Designing a minibinder against a HalOD1 output domain

The target was a HalOD1 output domain-containing protein from Halorubellus.

Target sequence: MNPIVDIVSTVAEATGESHTDLPPLLETIDPDAIVAFVDSAADDASLAFDYHGHRITVDGSGAVETARLSEAALD

Starting sequence of the 90-residue binder: PSEERRRRIERLIERMERARRLIEEAPGEERAELAEDLMLMLYYLGRGSPEAREKLRAFMNGEGVDFSAISDEALAILERVVSIFLRLVQ

Here is the predicted structure of the unmutated complex.
Amino acid sequence: MNPIVDIVSTVAEATGESHTDLPPLLETIDPDAIVAFVDSAADDASLAFDYHGHRITVDGSGAVETARLSEAALD
Amino acid sequence: PSEERRRRIERLIERMERARRLIEEAPGEERAELAEDLMLMLYYLGRGSPEAREKLRAFMNGEGVDFSAISDEALAILERVVSIFLRLVQ
Repeated sequence: MNPIVDIVSTVAEATGESHTDLPPLLETIDPDAIVAFVDSAADDASLAFDYHGHRITVDGSGAVETARLSEAALD
Repeated sequence: PSEERRRRIERLIERMERARRLIEEAPGEERAELAEDLMLMLYYLGRGSPEAREKLRAFMNGEGVDFSAISDEALAILERVVSIFLRLVQ
């Protein structure tokens, strides 16, 4: 399981963009912080942040969930 | 200094060898996924450095790769990418 790849590939798929056209994840969050979280957190703990118009949630097992931020808030 | 740089390169090569073995020893369906993940991480973390990409690709394909002339930028990118990959898959 690779939460870094999962985050970026899921957002790329949702937006229809190429993986290389998305903003670098490093500009939003240090990938080392994600790894440290997964290495040390309880499975049901969560880490959440916003990336390229999506709310990203990573749990302690390394599972990634994404949700598009509200379009009403973006209008 | 050049001794510190040489030590960095030696550590990188050892880690790249470990990453290659992990991929090669994975079950066939997982092997292709792991190899793709490593190269995708290079795009995400290294902004697509052509030098880092070519050296990693060649190394993972079993080619003899000379790292002694690697740029400082590509070296740092490979160190970060390979280190994170190894932490995620072990």

All structures and changes in binding described here were predicted by a model, and none was measured in the laboratory.

The first design changed Ala32 to Glu in the binder's second helix, where the alanine had no lasting contact with the target. It ranked about the same as the starting design, which remained the running best. The glutamate found no partner either, so its charge probably had little bearing on the interface.

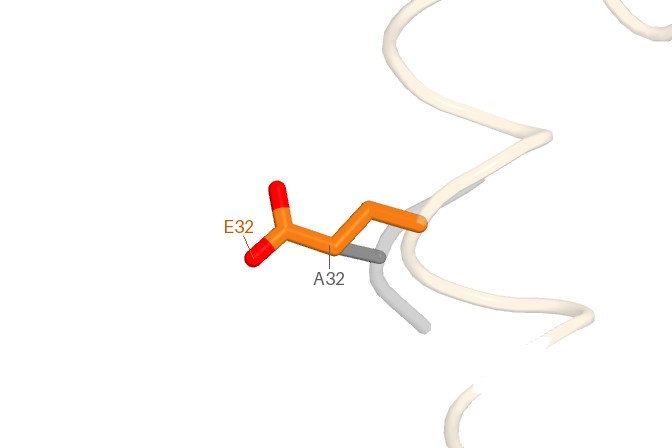
Binder Ala32 to Glu, with no target residue near enough to draw; close-ups show the old side chain in gray, the new one in orange and target residues in blue. These views use one predicted model apiece and draw its polar contacts as dashes; the description keeps to bonds found in a majority of the models.

The next design combined Met41 to Leu in the second helix with Arg80 to Ile in the fourth. The methionine had rested against target Asn2, and the arginine had formed salt bridges with target Asp30 and Asp32. Computed binding went down, and the model could not place the binder reliably. Isoleucine cannot pair with acidic groups, which was a plausible cost, although the leucine may also have contributed.

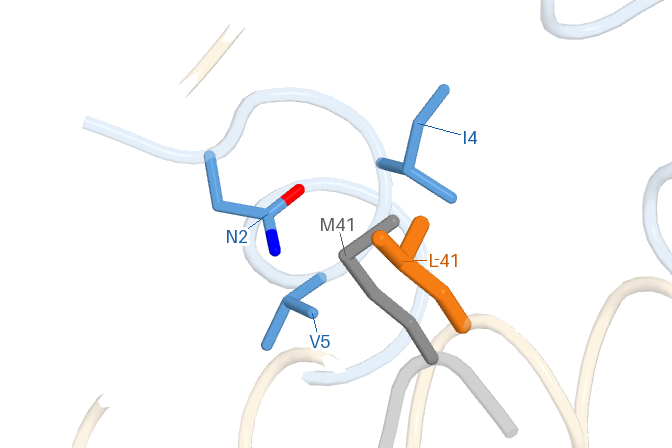
Binder Met41 to Leu, beside target Asn2, Ile4 and Val5.

Tyr44 to Arg was then paired with Arg80 to Gln. The binder's Tyr44, in the second helix, had lain against target Val5, Val8 and His19 and hydrogen-bonded to the histidine, while Arg80 had engaged the two aspartates. This design ranked worse, with no dependable bound arrangement. It put a charge where a ring had met nonpolar residues and removed a charge that had complemented the target, and either could have been responsible.

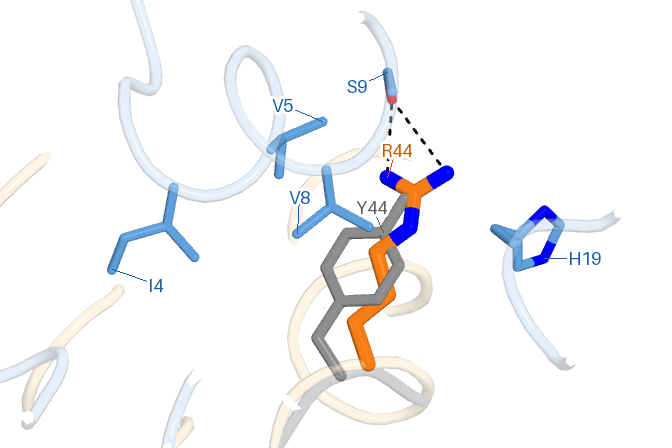
Binder Tyr44 to Arg, with target Val5, Val8 and His19 among the surrounding residues.

A single replacement, Leu40 to Ile, altered a second-helix residue that had touched target Val5 and His19. By the model, the design was less likely to bind, and its position on the target became uncertain. Isoleucine matches leucine in size but branches closer to the backbone, a shape that may have fitted poorly among the neighbors it had in the starting design.

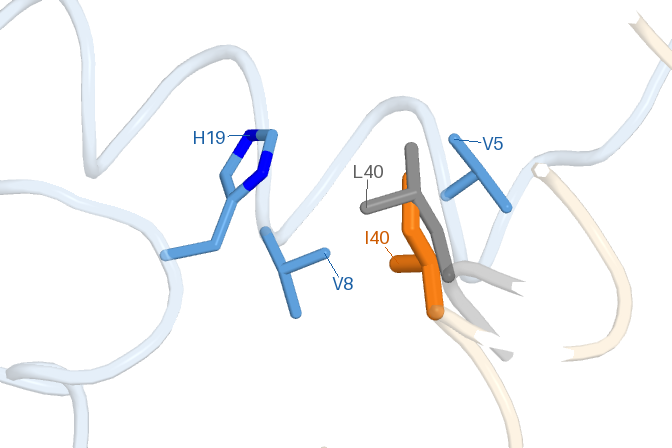
Binder Leu40 to Ile, near target Val5, Val8 and His19.

Met41 to Phe came together with Arg47 to Thr. The binder's methionine had contacted target Asn2, while the arginine, in the loop after the second helix, had only grazed target Pro24 and Glu27. The pair ranked worse and yielded no trustworthy complex. A rigid ring might have been harder to accommodate than flexible methionine, but its effect could not be separated from that of the loop replacement.

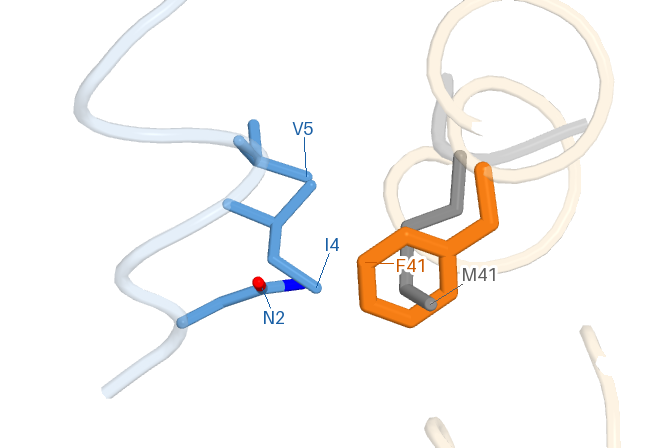
Binder Met41 to Phe, beside target Asn2, Ile4 and Val5.

Another design carried Met41 to Asn and Arg80 to Trp, replacing the residues that had met target Asn2 and the Asp30 and Asp32 pair, respectively. Computed binding fell, again without a well-defined placement. Every design that had removed the positive charge at binder position 80 had fared badly, which suggested that the salt bridges mattered, although each had included a second replacement.

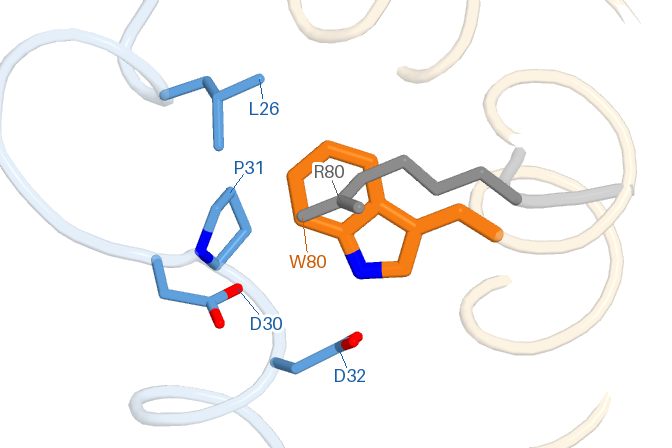
Binder Arg80 to Trp, near target Leu26, Asp30, Pro31 and Asp32.

Tyr44 to Thr was tried with Leu56 to Ala. The tyrosine had covered target Val5, Val8 and His19, whereas the leucine, in the binder's third helix, had made no persistent target contact. The design ranked better and became the running best. Thr44 touched target Val8 and hydrogen-bonded to the backbone of target Leu25 through both its side chain and its own backbone. Binder Leu40 also reached target Val8, and binder Ile84 reached target Pro31. The smaller residue at 44 probably let the two backbones approach, though Ala56, still away from the target, could have helped indirectly.

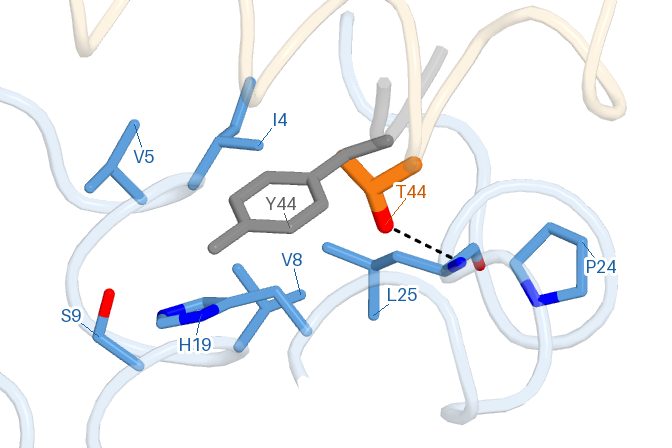
Binder Tyr44 to Thr, with nearby target residues including Val5, Val8, His19 and Leu25.

With those replacements in place, the next design introduced Thr44 to Gly and Leu45 to Ala. The threonine had met target Val8 and Leu25, and the leucine, in the adjoining loop, had packed against target Ile4 and Pro31. Computed binding went down. Gly44 kept the backbone hydrogen bond to target Leu25 but lost the side-chain contacts, and Ala45 merely brushed target Pro24 and Leu26. Binder Arg47 settled against target Pro24, while binder Leu40 left target Val8. Trimming both side chains probably removed too much packing.

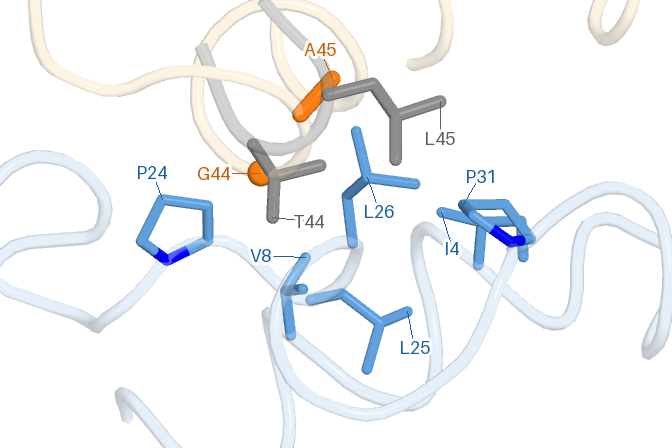
Binder Thr44 to Gly and Leu45 to Ala, with target Ile4, Val8, Leu25 and Pro31 among the residues drawn.

Leu40 to Ile was next applied to the running best, in which the leucine touched target Val5, Val8 and His19. This time the design ranked better, and the isoleucine was carried forward. It kept the contacts with target Val5 and His19 but not Val8, so the contacts alone did not explain the gain. The same replacement had hurt the starting design, suggesting that the preferred shape at 40 depended on its surroundings, perhaps on whether tyrosine or threonine sat one helical turn away at binder position 44.

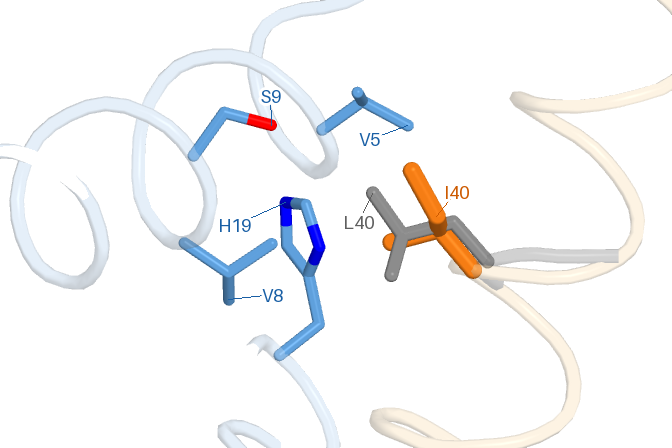
Binder Leu40 to Ile, facing target Val5, Val8, Ser9 and His19.

The following design joined Arg7 to Glu with Tyr43 to Lys. The arginine, in the binder's first helix, had no regular target partner. The tyrosine, in the second, had leaned on target His19 and Thr20 and hydrogen-bonded to the Thr20 backbone. The model judged this design more likely to bind, making it the running best. Glu7 stayed clear of the target, and Lys43 retained the packing without the hydrogen bond.

Nearby, binder Thr44 gained contact with target His19 but gave up its side-chain hydrogen bond to target Leu25 and a backbone bond to target Leu26. Binder Leu45 now bonded to that Leu26 backbone and packed against target Leu25. A flexible lysine may have let the loop settle more favorably, but neither replacement was tested alone.

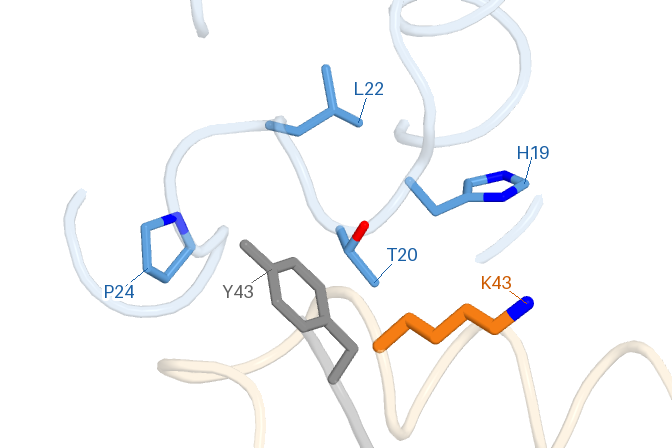
Binder Tyr43 to Lys, beside target His19, Thr20, Leu22 and Pro24.

Ile40 to Leu was then combined with Arg53 to Tyr. The isoleucine had contacted target Val5 and His19, and the arginine, in the binder's third helix, had lightly touched target Thr20. Computed binding dropped sharply. Leu40 met the same partners, and Tyr53 had no stable contact. Binder Lys43 lost target His19, binder Leu45 lost its backbone bond to target Leu26, and a salt bridge between binder Arg47 and target Glu27 disappeared. Either replacement might have shifted this stretch of the binder.

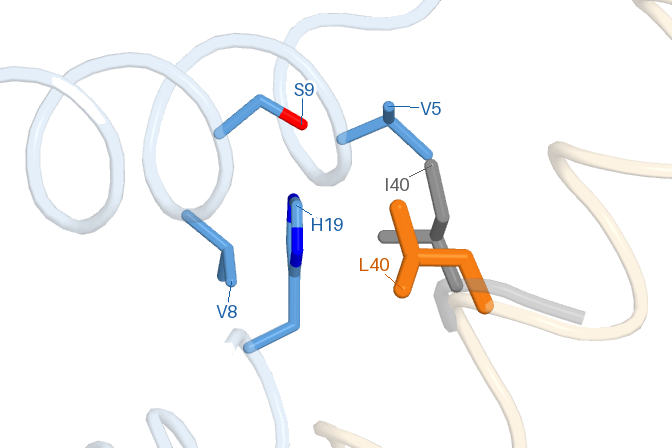
Binder Ile40 to Leu, near target Val5, Val8, Ser9 and His19.

Ile40 to Leu was also tested alone, at the same site against target Val5 and His19. It ranked far worse, so this replacement was enough to cause a large predicted loss. Although leucine kept both partners, binder Lys43 parted from target His19, and target Leu25 lost its backbone bond to binder Thr44 and its packing with binder Leu45. In this setting, the shape of residue 40 appeared to govern how well its neighbors were seated.

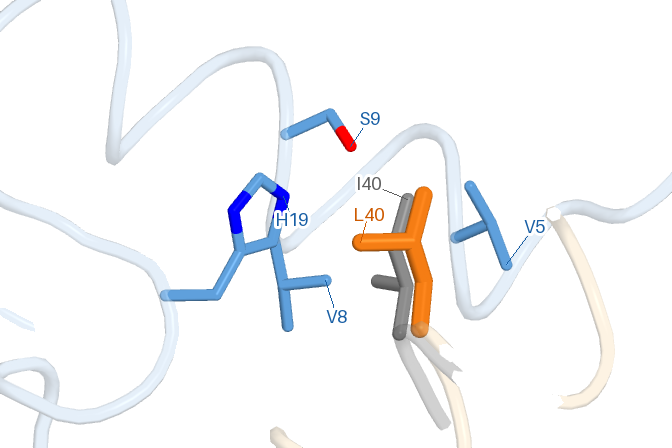
Binder Ile40 to Leu as a single replacement, with target Val5, Val8, Ser9 and His19.

Arg47 to Trp replaced the loop residue that, in the running best, lay against target Pro24 and paired with target Glu27. By the model, binding became less likely. The tryptophan touched target Pro24 and Leu26 but offered no salt bridge. Binder Leu45 lost its backbone bond to target Leu26, and binder Ile84 lost target Pro31, suggesting that the bulky ring made its contacts at the expense of others.

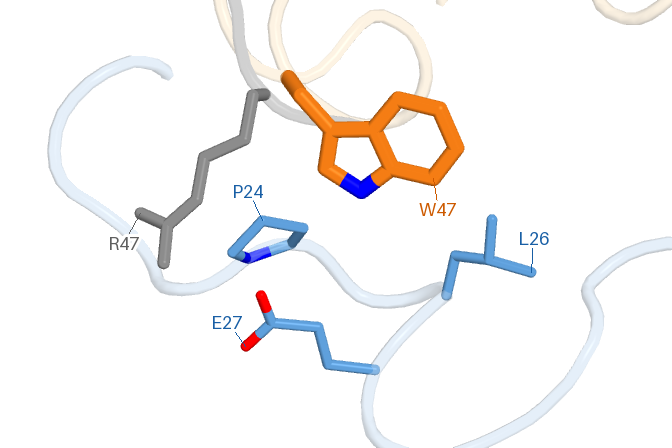
Binder Arg47 to Trp, beside target Pro24, Leu26 and Glu27.

In the fourth helix, Ile84 to Arg changed a residue that had packed against target Pro31 and Asp32. The design ranked far worse, and the model found no convincing way to dock it. Despite the nearby aspartate, a long, charged side chain was probably ill suited to a site lined by target Pro31 and other nonpolar residues.

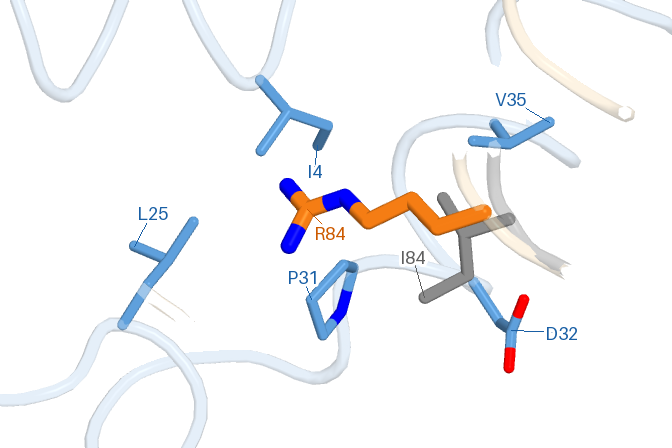
Binder Ile84 to Arg, with the variant laid onto the earlier design's pose, near target Ile4, Leu25, Pro31, Asp32 and Val35.

Thr44 to Ser removed a methyl group from the residue that touched target Val8 and His19 and bonded to the target Leu25 backbone. Computed binding was essentially unchanged, and the running best kept threonine. Serine preserved the Val8 contact and the backbone bond, although the His19 contact and the bond between binder Leu45 and target Leu26 were lost. Either small side chain seemed to allow a close approach.

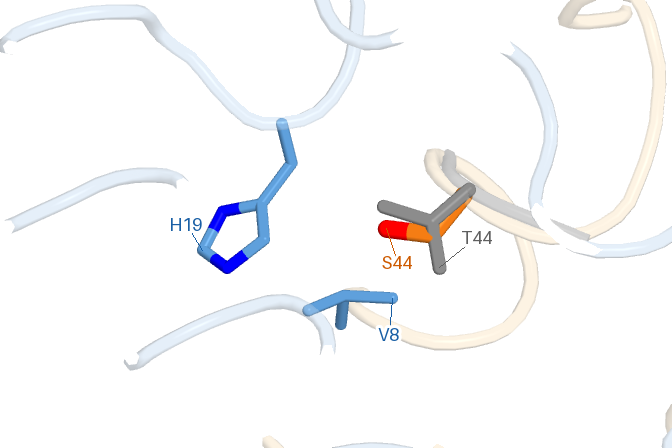
Binder Thr44 to Ser, next to target Val8 and His19.

The next design paired Ile40 to Leu with Arg47 to Pro. The isoleucine had met target Val5 and His19, and the arginine target Pro24 and Glu27. Computed binding went down steeply. Leu40 kept its partners, while Pro47 only skimmed target Thr20 and Pro24. The backbone bond from binder Leu45 to target Leu26 was lost, as was the contact of binder Ile84 with target Pro31. Since leucine alone had caused a large drop, this result said little about proline.

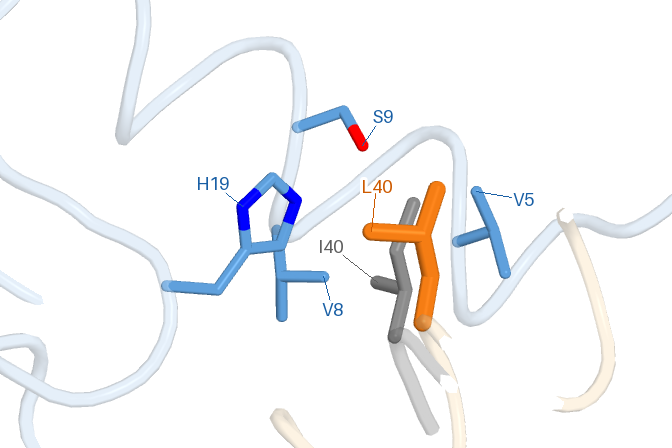
Binder Ile40 to Leu, facing target Val5, Val8, Ser9 and His19.

Arg47 to Pro was then made by itself, again replacing the partner of target Pro24 and Glu27. It ranked better and became the running best. Proline made only glancing contact with target Pro24, but binder Met41 now packed against target Val5, and binder Leu45 added a backbone hydrogen bond to target Leu25. The salt bridge had proved dispensable. Proline restricts the backbone and may have held the loop in a useful shape, provided isoleucine occupied position 40.

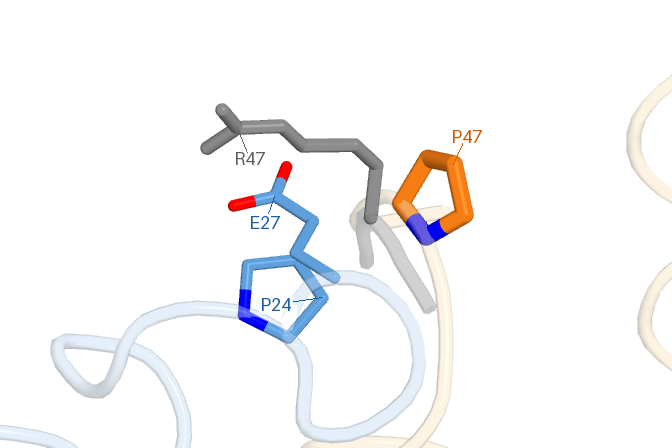
Binder Arg47 to Pro, beside target Pro24 and Glu27.

Leu45 to Arg altered the loop residue that packed against target Ile4, Leu25 and Pro31 and bonded to the backbones of target Leu25 and Leu26. The model rated this design much less likely to bind. Arginine touched only target Leu26, and those backbone bonds vanished. Binder Ile40 picked up target Val8, and binder Met41 moved from target Val5 to Ile4, while binder Thr44 lost target Val8 and His19. The charged group probably could not occupy the leucine's hydrophobic site, forcing the interface to shift.

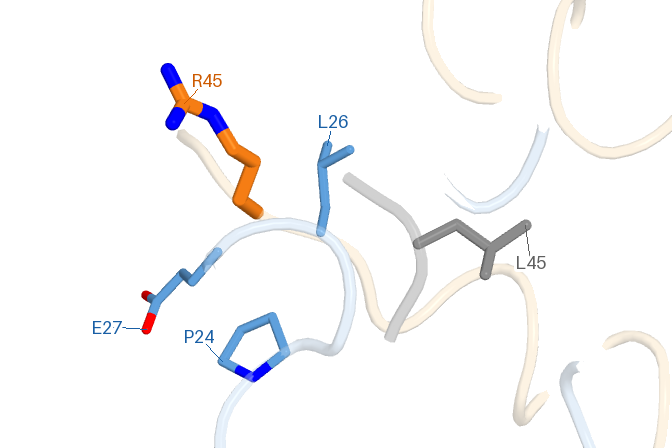
Binder Leu45 to Arg, with the old binder laid onto the new pose, near target Pro24, Leu26 and Glu27.

Arg87 to His changed a fourth-helix residue that had formed salt bridges with target Asp32 and Asp39 and rested on target Val35. The ranking held about level, and arginine was retained. Histidine packed against target Val35 and Asp39 and hydrogen-bonded to the latter, which apparently compensated for the missing salt bridges.

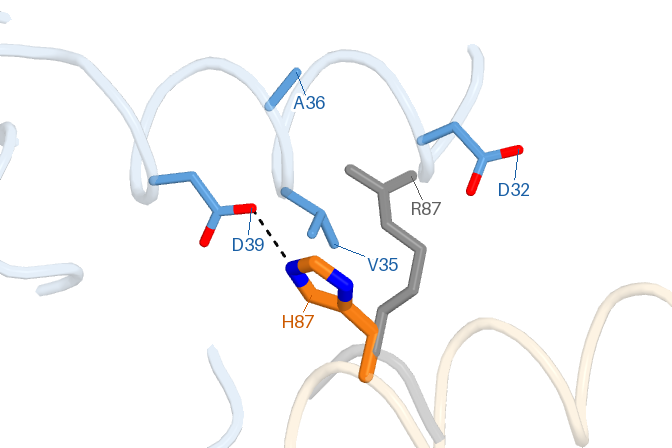
Binder Arg87 to His, with target Asp32, Val35, Ala36 and Asp39.

The best design overall carried Arg7 to Glu, Leu40 to Ile, Tyr43 to Lys, Tyr44 to Thr, Arg47 to Pro and Leu56 to Ala. It ranked far better than the starting design, and its interface was predicted with confidence.

Final binder sequence: PSEERRERIERLIERMERARRLIEEAPGEERAELAEDLMIMLKTLGPGSPEAREKARAFMNGEGVDFSAISDEALAILERVVSIFLRLVQ

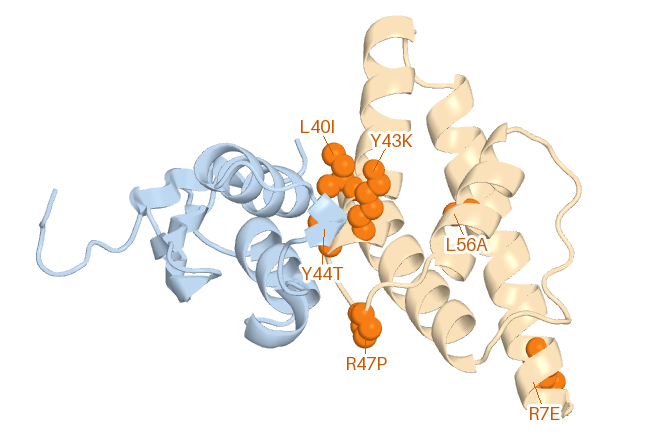
The whole final complex, with the target in pale blue, the binder in pale orange and the side chains that differ from the start as orange spheres.

Against this target, the predictions favored close packing on its nonpolar surface together with backbone hydrogen bonds to its Leu25 and Leu26. On the binder's second helix, that meant a small residue such as threonine or serine at 44 and, in that setting, isoleucine at 40 against target Val5 and His19. Binder Asp37 and Met41 also rested on target Val5, and Lys43 on target His19 and Thr20. In the loop, the model preferred hydrophobic leucine at 45, against target Ile4, Leu25 and Pro31, and proline at 47.

On the binder's fourth helix, the favored design kept nonpolar Ile84 against target Pro31 and Leu88 against target Pro3 and Val35. Arg80 complemented target Asp30 and Asp32, though it was never replaced alone, and either arginine or histidine at 87 served target Asp39. The predictions argued against arginine at binder position 45 or 84, tryptophan at 47, trimming 44 and 45 together, and returning to leucine at 40 once its neighbors had been reshaped.